The target was a bacterial parvulin-like PPIase, from a family of enzymes that isomerize peptide bonds preceding proline. Its binding site was a largely hydrophobic pocket bordered by loops and a short helix.

Target sequence: MSDQIRASHILVSHADAPQANTQLSAEDAMKQIEALKTQIDGGTPFEQVASENSDCPSSRQGGDLGSFGRGAMVPEFDQAAFDLDVGALSGVVETAFGYHLIYRTE

Starting minibinder, 88 residues: QSKREIIRKLERIKRKFERLAEKLERAEEKELKEYMRLFEEYKRELQRILRMVEKVEVNAELFRAMTLATRAYLRARRAMRRAIRAFQ

Folding the sequences together gives this model.
């Protein structure tokens, strides 16, 4: 039927986002998301890093966003997620919220 | 507060910010203070809606709605900052 994937993400917001509790500049948010990527590349489970560090409420779900088809997300996120193989981690992706890492689980 | 209700609230506040951004982009000096007041009102509304998200499961649809509303907020904020600079 429609082409579906399942993906999880980590968000590090920067100060431009509307959320009340972020103080990070875009530069510092970039440094933080890159450090989180290094932790995951070094073997820390994605879900653990998401639960401990993500600024998105999906952190309660280990970053899981469930299954979705192409076009369900904003373009920059959608493109990055659908370019991943199962089990792959994206590079840093920017949205209006800040910086993301995306991990494809299905 | 169901996930569907939260999505509808996000879509509504997105449209409010989009319309406000258009007004700010063509604002005259005399209108700026009123539009800045509306911006702060809408920002508080968006923050309240985003807090409601903390009580529900986040899926792709809800996350998309959150992202689009935030993008509209940022457009309006940029327009407001530009207008402030233009009339200082």
């Amino acid at each position: 039927m429609s082409d579906q994937i399942r993906a999880s993400h980590i968000l590090v917001s920067h100060a431009d986002a509307p959320q009340a509790n972020t103080q990070l500049s875009a530069e510092d948010a970039m440094k933080q998301i890159e450090a989180l990527k290094t932790q995951i590349d070094g073997g820390t489970p994605f879900e653990q890093v998401a639960s401990e560090n993500s600024d998105c409420p999906s952190s309660r779900q280990g970053g899981d966003l469930g299954s979705f088809g192409r076009g369900a997300m904003v373009p920059e996120f959608d493109q990055a997620a659908f370019d991943l193989d199962v089990g792959a981690l994206s590079g840093v992706v920017e949205t209006a919220f800040g910086y993301h890492l995306i991990y494809r689980t299905e | 507060q169901s996930k569907r209700e939260i999505i509808r609230k996000l879509e509504r506040i997105k449209r409010k910010f989009e319309r406000l951004a258009e007004k700010l982009e063509r604002a005259e000096e005399k209108e700026l203070k009123e539009y800045m007041r509306l911006f702060e009102e809408y920002k508080r509304e968006l923050q309240r809606i985003l807090r409601m998200v903390e009580k529900v499961e986040v899926n792709a649809e809800l996350f998309r709605a959150m992202t689009l509303a935030t993008r509209a907020y940022l457009r309006a904020r940029r327009a407001m900052r530009r207008a402030i600079r233009a009339f200082q």

The binder's third helix lay across the site, placing F63 among target H9, C56, L65, M73, F77, F97 and H100. Its second helix and the connecting loop ran past target P18, P57, R60 and Q61. None of these binders was made or assayed; structures and binding effects alike were computed. Each step altered the parent sequence, meaning the best design up to that point.

The first step made L50M in the binder's second helix, where leucine only grazed target P18. The bottom line was no predicted change in binding. Methionine settled against target Q19, apparently to little benefit, and leucine was retained.

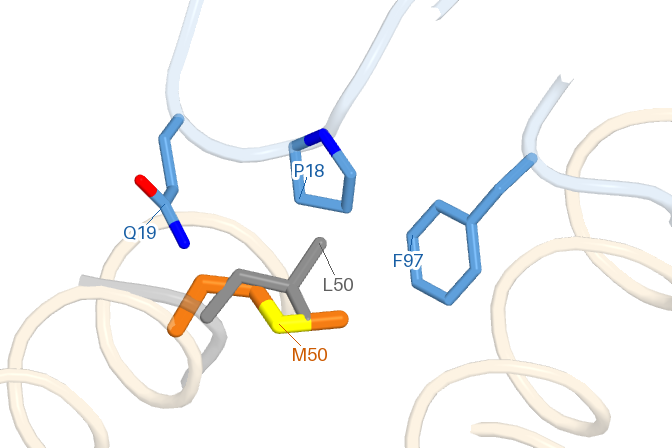
L50M is shown near target P18, Q19 and F97, with the old side chain gray, the new one orange and target residues blue. Only one of the repeated predictions is pictured each time, with dashes for its possible hydrogen bonds; the text goes by what most predictions agree on, which may be fewer bonds.

Next came R71E in the third helix, replacing an arginine that brushed target A96. Grafting it onto the parent sequence improved the predicted grip, and it was kept. Glutamate rested against A96, while binder R77 lost its hydrogen bond to the backbone of target D16. These contacts did not readily explain the gain.

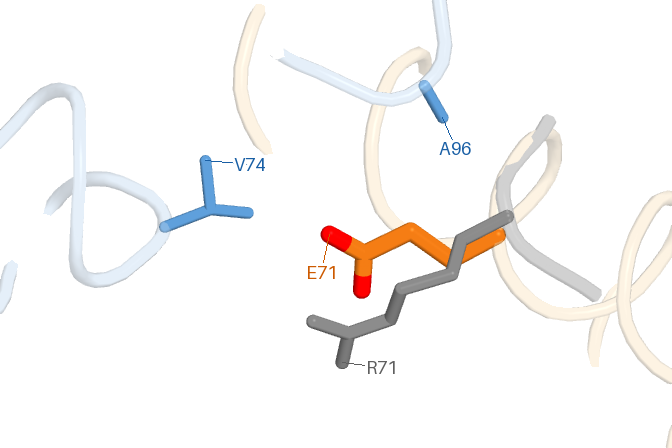
R71E is shown with target V74 and A96.

The third step combined K43R, E54A, A60L and R77A. Binder K43 had skimmed target P18, E54 had a backbone hydrogen bond to target R60, A60 lay against target F68 and M73, and R77 formed a salt bridge with target D16. Carrying these substitutions, the binder was predicted to attach far less firmly, and they were dropped. The bond to R60 survived, but the salt bridge vanished. Leucine pressed on target L65 and A72 as well, possibly crowding a spot where the two backbones were hydrogen-bonded.

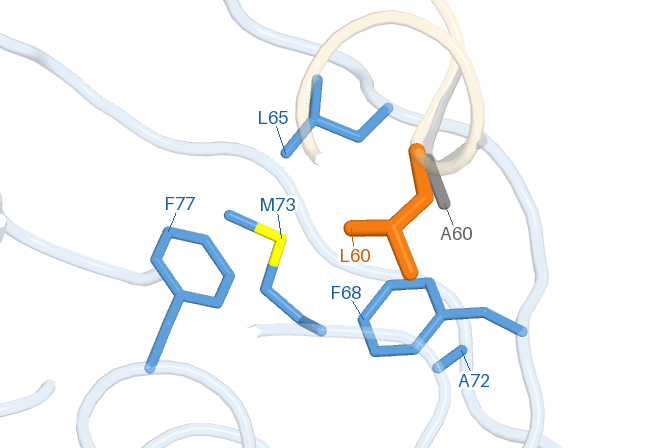
A60L is shown with target L65, F68, A72, M73 and F77.

R64Y and T67M followed, both in the third helix. Arginine had touched target A72 and M73, hydrogen-bonding to the A72 backbone, while threonine touched target V74 and F97. On balance, computed binding was unaffected, and the parent sequence stood. Tyrosine added V74 and methionine added target T95, but the arginine's hydrogen bond disappeared and binder L68 left V74. Gains and losses may have cancelled.

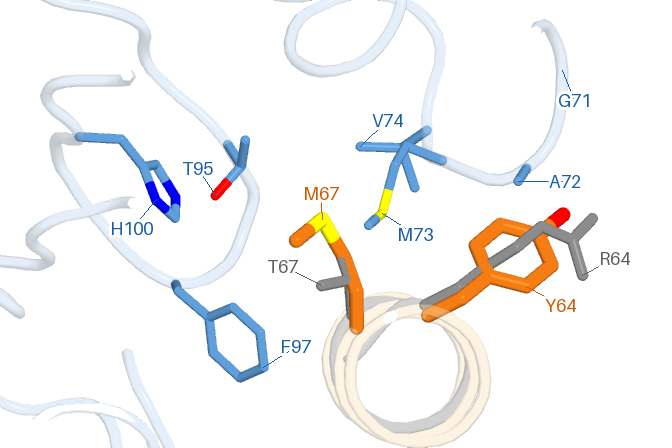
T67M and R64Y are shown with target G71, A72, M73, V74, T95, F97 and H100.

The fifth step, E57R, reversed a charge in the binder's loop, where glutamate had only fleeting contact with target R60 and Q61. It left the modelled grip essentially unchanged and was not kept. Arginine lay against Q61 and formed a salt bridge with target D64, but also approached target R6, whose positive charge may have offset the attraction.

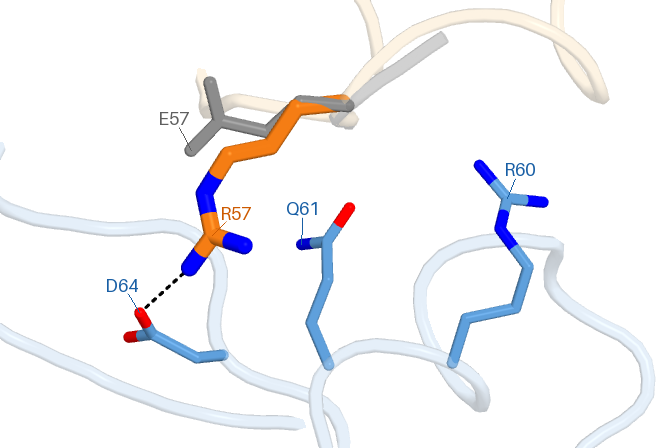
E57R is shown with target R60, Q61 and D64.

L74I then replaced a third-helix leucine that touched target D16 and A96. With isoleucine, the binder was expected to attach about as firmly, so leucine stayed. The new side chain held only A96, while binder R77 regained its hydrogen bond to the D16 backbone, perhaps an even exchange.

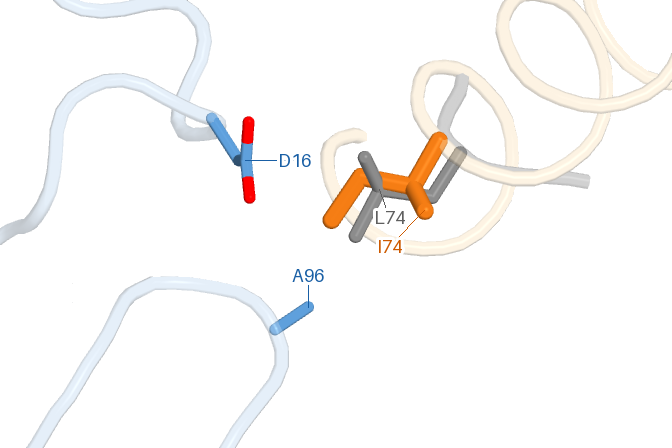
L74I is shown with target D16 and A96.

The seventh step paired T70G with R77L in the third helix. Threonine had rested on target P18, A96 and F97, and arginine had paired with target D16. The net result was improved predicted binding, and both substitutions entered the parent sequence. Glycine hardly reached the target, and leucine lay against D16 while binder R81 took over the salt bridge. Binder L50 and E71 now met target P18 and V74, respectively. Removing threonine's bulk may have let the helices settle closer, although neither substitution was tried alone.

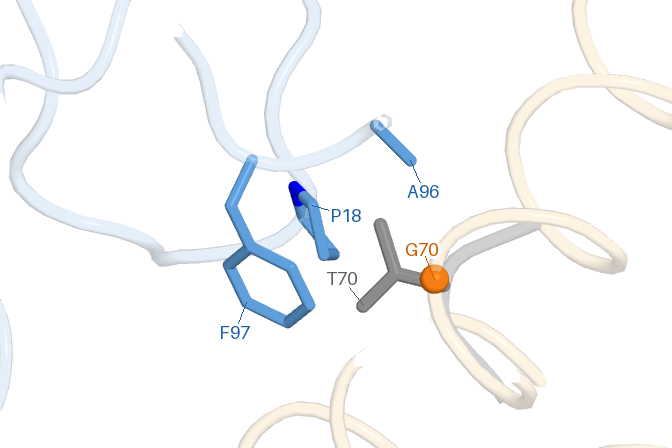
T70G is shown with target P18, A96 and F97.

T67M was then tried by itself, at a threonine that now touched only target V74. Adding it left the predicted grip about the same, and it was set aside. Methionine extended to target T95 and F97, but binder M66 lost F97, suggesting that packing had been redistributed more than increased.

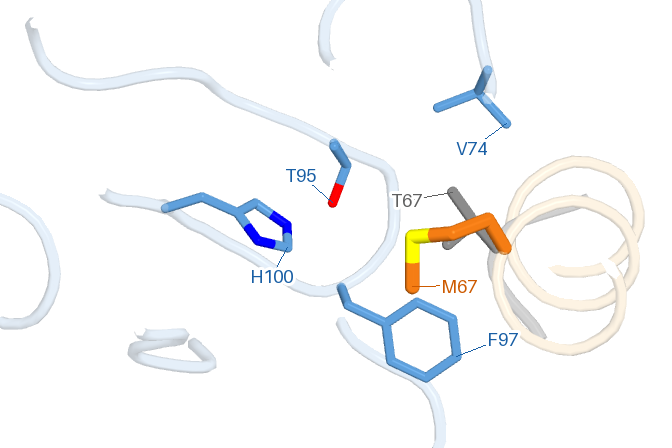
T67M is shown with target V74, T95, F97 and H100.

The ninth step made L50V, V53P, L68I and G70S. Binder L50 had contacted target P18 and F97, V53 target P57, and L68 target V74; G70 made only glancing contact. With this set, the binder was predicted to hold far less firmly, and the parent sequence stood. Serine met target P18, A96 and F97, but the other three positions gave up their close packing. Proline, which lacks a backbone amide hydrogen, may also have disturbed the second helix.

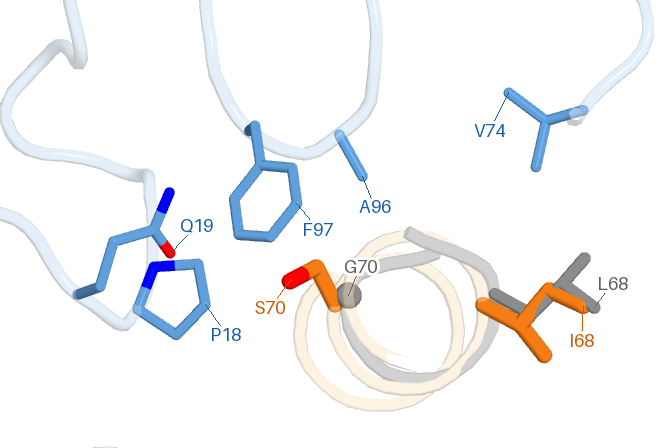
G70S and L68I are shown with target P18, Q19, V74, A96 and F97.

Q47F, N59M, L68F and Y73M came next. Binder Q47 had hydrogen-bonded to the backbone of target P18, N59 grazed target L65, L68 touched target V74, and Y73 rested on P18. The computed verdict was much poorer binding, and none was kept. All four new side chains found contacts, but phenylalanine could not supply glutamine's hydrogen bond, and binder V53 and R64 lost target P57 and M73, respectively. The added hydrophobic surface seemingly failed to compensate.

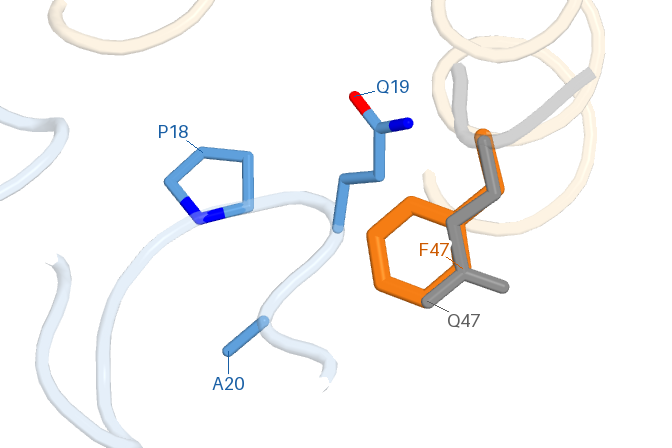
Q47F is shown with target P18, Q19 and A20.

The eleventh step combined V58S, A60M, L68F and G70L. In the binder, loop residue V58 had covered target P57 and S58, A60 adjoined target L65 and F68, L68 met target V74, and G70 skimmed target P18, A96 and F97. Grafting on this set greatly loosened the predicted grip, and it was discarded. No reliable bound arrangement emerged, so new contacts could not be assigned. Crowding at binder positions 60 and 70 was one plausible cause.

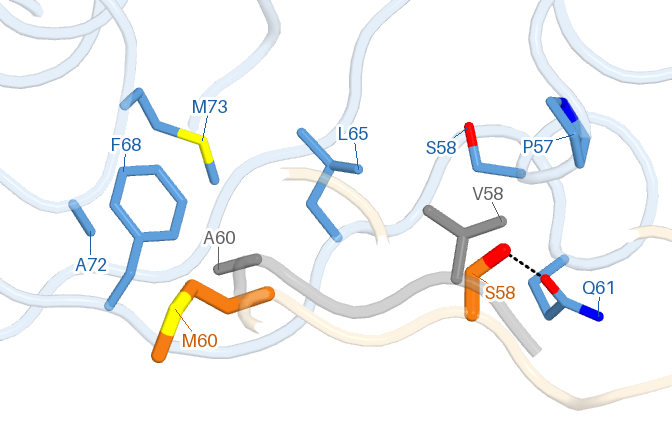
A60M and V58S are shown with target P57, S58, Q61, L65, F68, A72 and M73.

The twelfth step made E57Q, F63R, Y73R and L77F. Binder F63 had occupied the pocket, while E57 brushed target Q61, Y73 touched target P18 and L77 touched target D16. So altered, the binder was expected to attach far less firmly, and the set was dropped. Again its placement was too uncertain to interpret. Putting a charge into a largely nonpolar pocket would probably be costly, though that effect was not isolated.

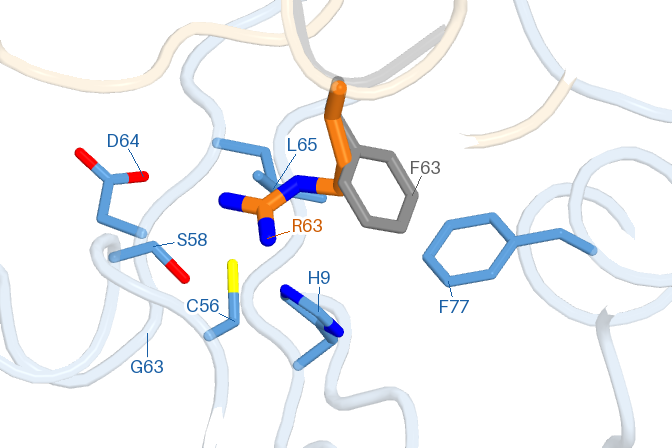
F63R is shown with the variant laid onto the parent's pose, beside target H9, C56, S58, G63, D64, L65 and F77.

The thirteenth step brought together E57R, R64Y, T67M and Y73H. Binder E57 had grazed target Q61, R64 contacted target A72 and M73, T67 target V74, and Y73 target P18. The upshot was improved predicted binding, and all four were carried forward. Arginine paired with target D64 despite nearby target R6, tyrosine spanned A72, M73 and V74, methionine reached target T95 and F97, and histidine kept P18. The first three substitutions had been neutral in earlier steps, so the gain could have come from Y73H or from the combination; the contacts did not settle which.

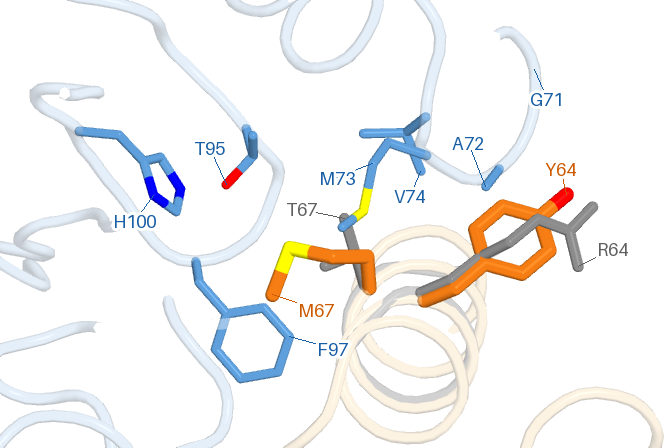
R64Y and T67M are shown with target G71, A72, M73, V74, T95, F97 and H100.

V56E, R57I, E71W and L77Y followed. Binder V56 had bonded through its backbone to target R60, R57 paired with target D64, E71 skimmed target V74 and A96, and L77 touched target D16. Introducing them sharply weakened the modelled grip, and the parent sequence stood. The backbone bond persisted and tryptophan met target E76, T95 and A96, but tyrosine scarcely reached D16. The salt bridges from binder R57 and R81 both disappeared, which probably contributed.

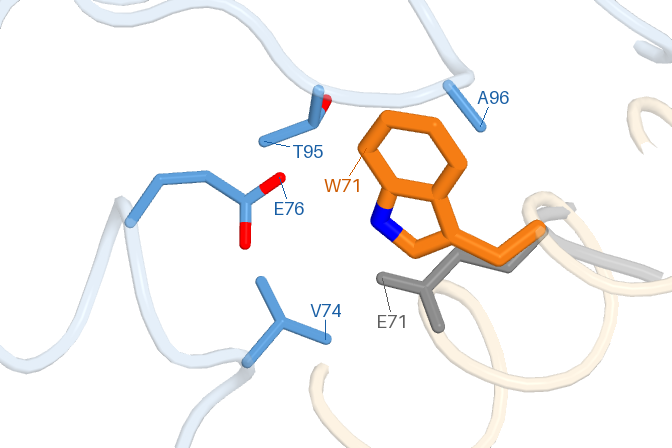
E71W is shown with target V74, E76, T95 and A96.

The fifteenth step made L46F, V56A, A60L and Y64H. Binder L46 had touched target P18, the backbones of V56 and A60 bonded to target R60 and L65, respectively, and Y64 covered target A72 through V74. Bearing these substitutions, the binder was predicted to attach less firmly, and they were not kept. The first two preserved their contacts, but histidine retained only target M73, and position 60 lost its backbone bond. Leucine may have wedged the chains apart, although that bond had survived A60L in the third step.

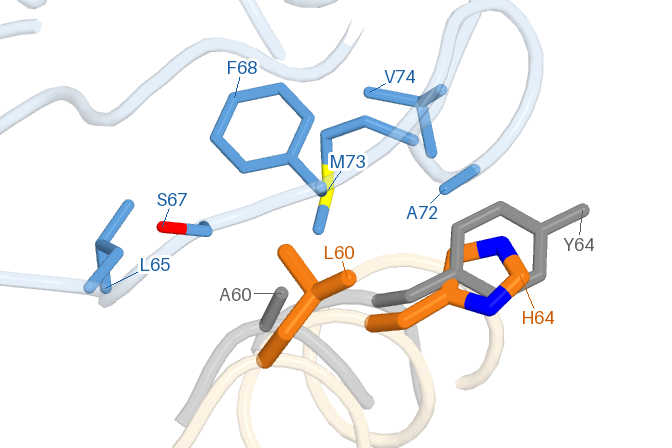
A60L and Y64H are shown with target L65, S67, F68, A72, M73 and V74.

K55I and F63Q were then paired. The second-helix lysine had hardly touched target R60, whereas phenylalanine contacted target H9, C56, L65, M73 and F77. The bottom line was much poorer predicted binding, and the pair was dropped. Isoleucine remained peripheral. Glutamine hydrogen-bonded to H9 but lost C56 and F77, and binder M67 shifted from target T95 and F97 to target F77. An underfilled pocket was the likeliest explanation.

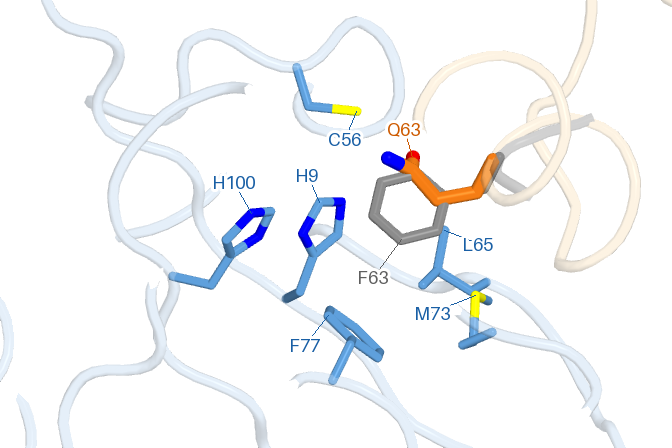
F63Q is shown with target H9, C56, L65, M73, F77 and H100.

The seventeenth step introduced L50Y, F63W, E71F and L77F. Binder L50 had touched target P18 and F97, F63 filled the pocket, E71 brushed target V74 and A96, and L77 met target D16. Grafting these onto the parent sequence greatly loosened the predicted grip, and none was retained. Tryptophan reached target L11 but lost target F77, while binder positions 46, 47 and 50 lost their hold on P18 and position 77 left D16. The larger rings may have displaced the helices.

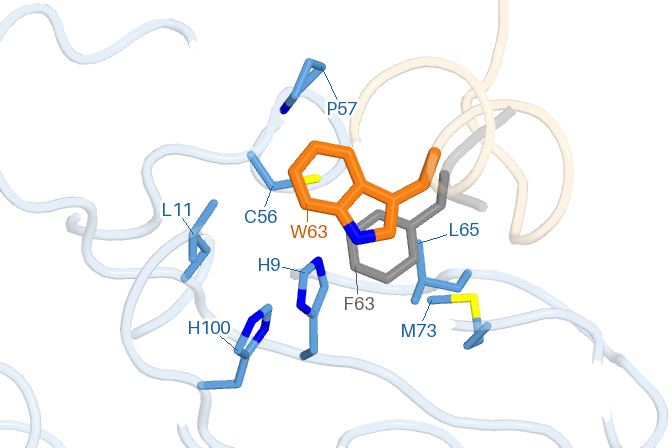
F63W is shown with target H9, L11, C56, P57, L65, M73 and H100.

The best design was therefore that of the thirteenth step. It carried E57R, R64Y, T67M, T70G, R71E, Y73H and R77L, had a confidently modelled interface, and was predicted to bind far better than the start.

Final sequence: QSKREIIRKLERIKRKFERLAEKLERAEEKELKEYMRLFEEYKRELQRILRMVEKVRVNAELFYAMMLAGEAHLRALRAMRRAIRAFQ

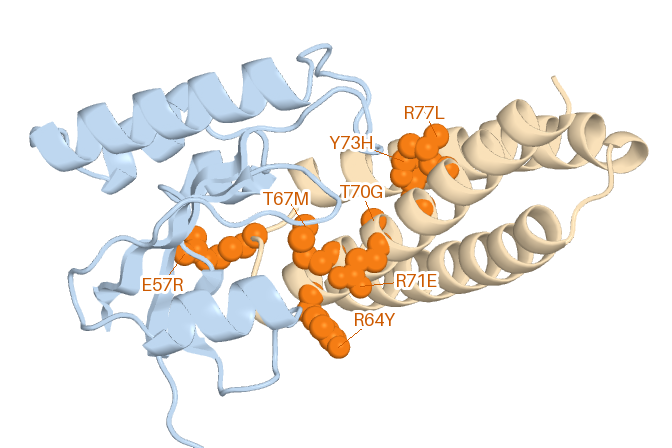
The whole final complex is shown with the target pale blue, the binder pale orange and side chains that differ from the start as orange spheres.

For this target, the predictions favored phenylalanine at binder position 63, filling the pocket, with small residues on the same helix: alanine at 60, bonded to the backbone of target L65, and glycine at 70. The preferred design covered the pocket's rim with tyrosine at 64 and methionine at 67, and surrounded target P18 with binder L46, L50, H73 and a hydrogen-bonding Q47. Binder valines 53 and 58 lay on target P57, beside backbone bonds to target R60 and Q61. At the edges, the predictions favored glutamate at binder position 71, leucine at 77, and arginines at 57 and 81 facing target D64 and D16.

The changes to avoid were all inferred from combined substitutions. The predictions disfavored binders with a polar, charged or larger residue at 63, bulk at 60, proline at 53 or aromatic rings at 71 and 77, and those that gave up the hydrogen bond at 47 or the edge salt bridges for more hydrophobic surface.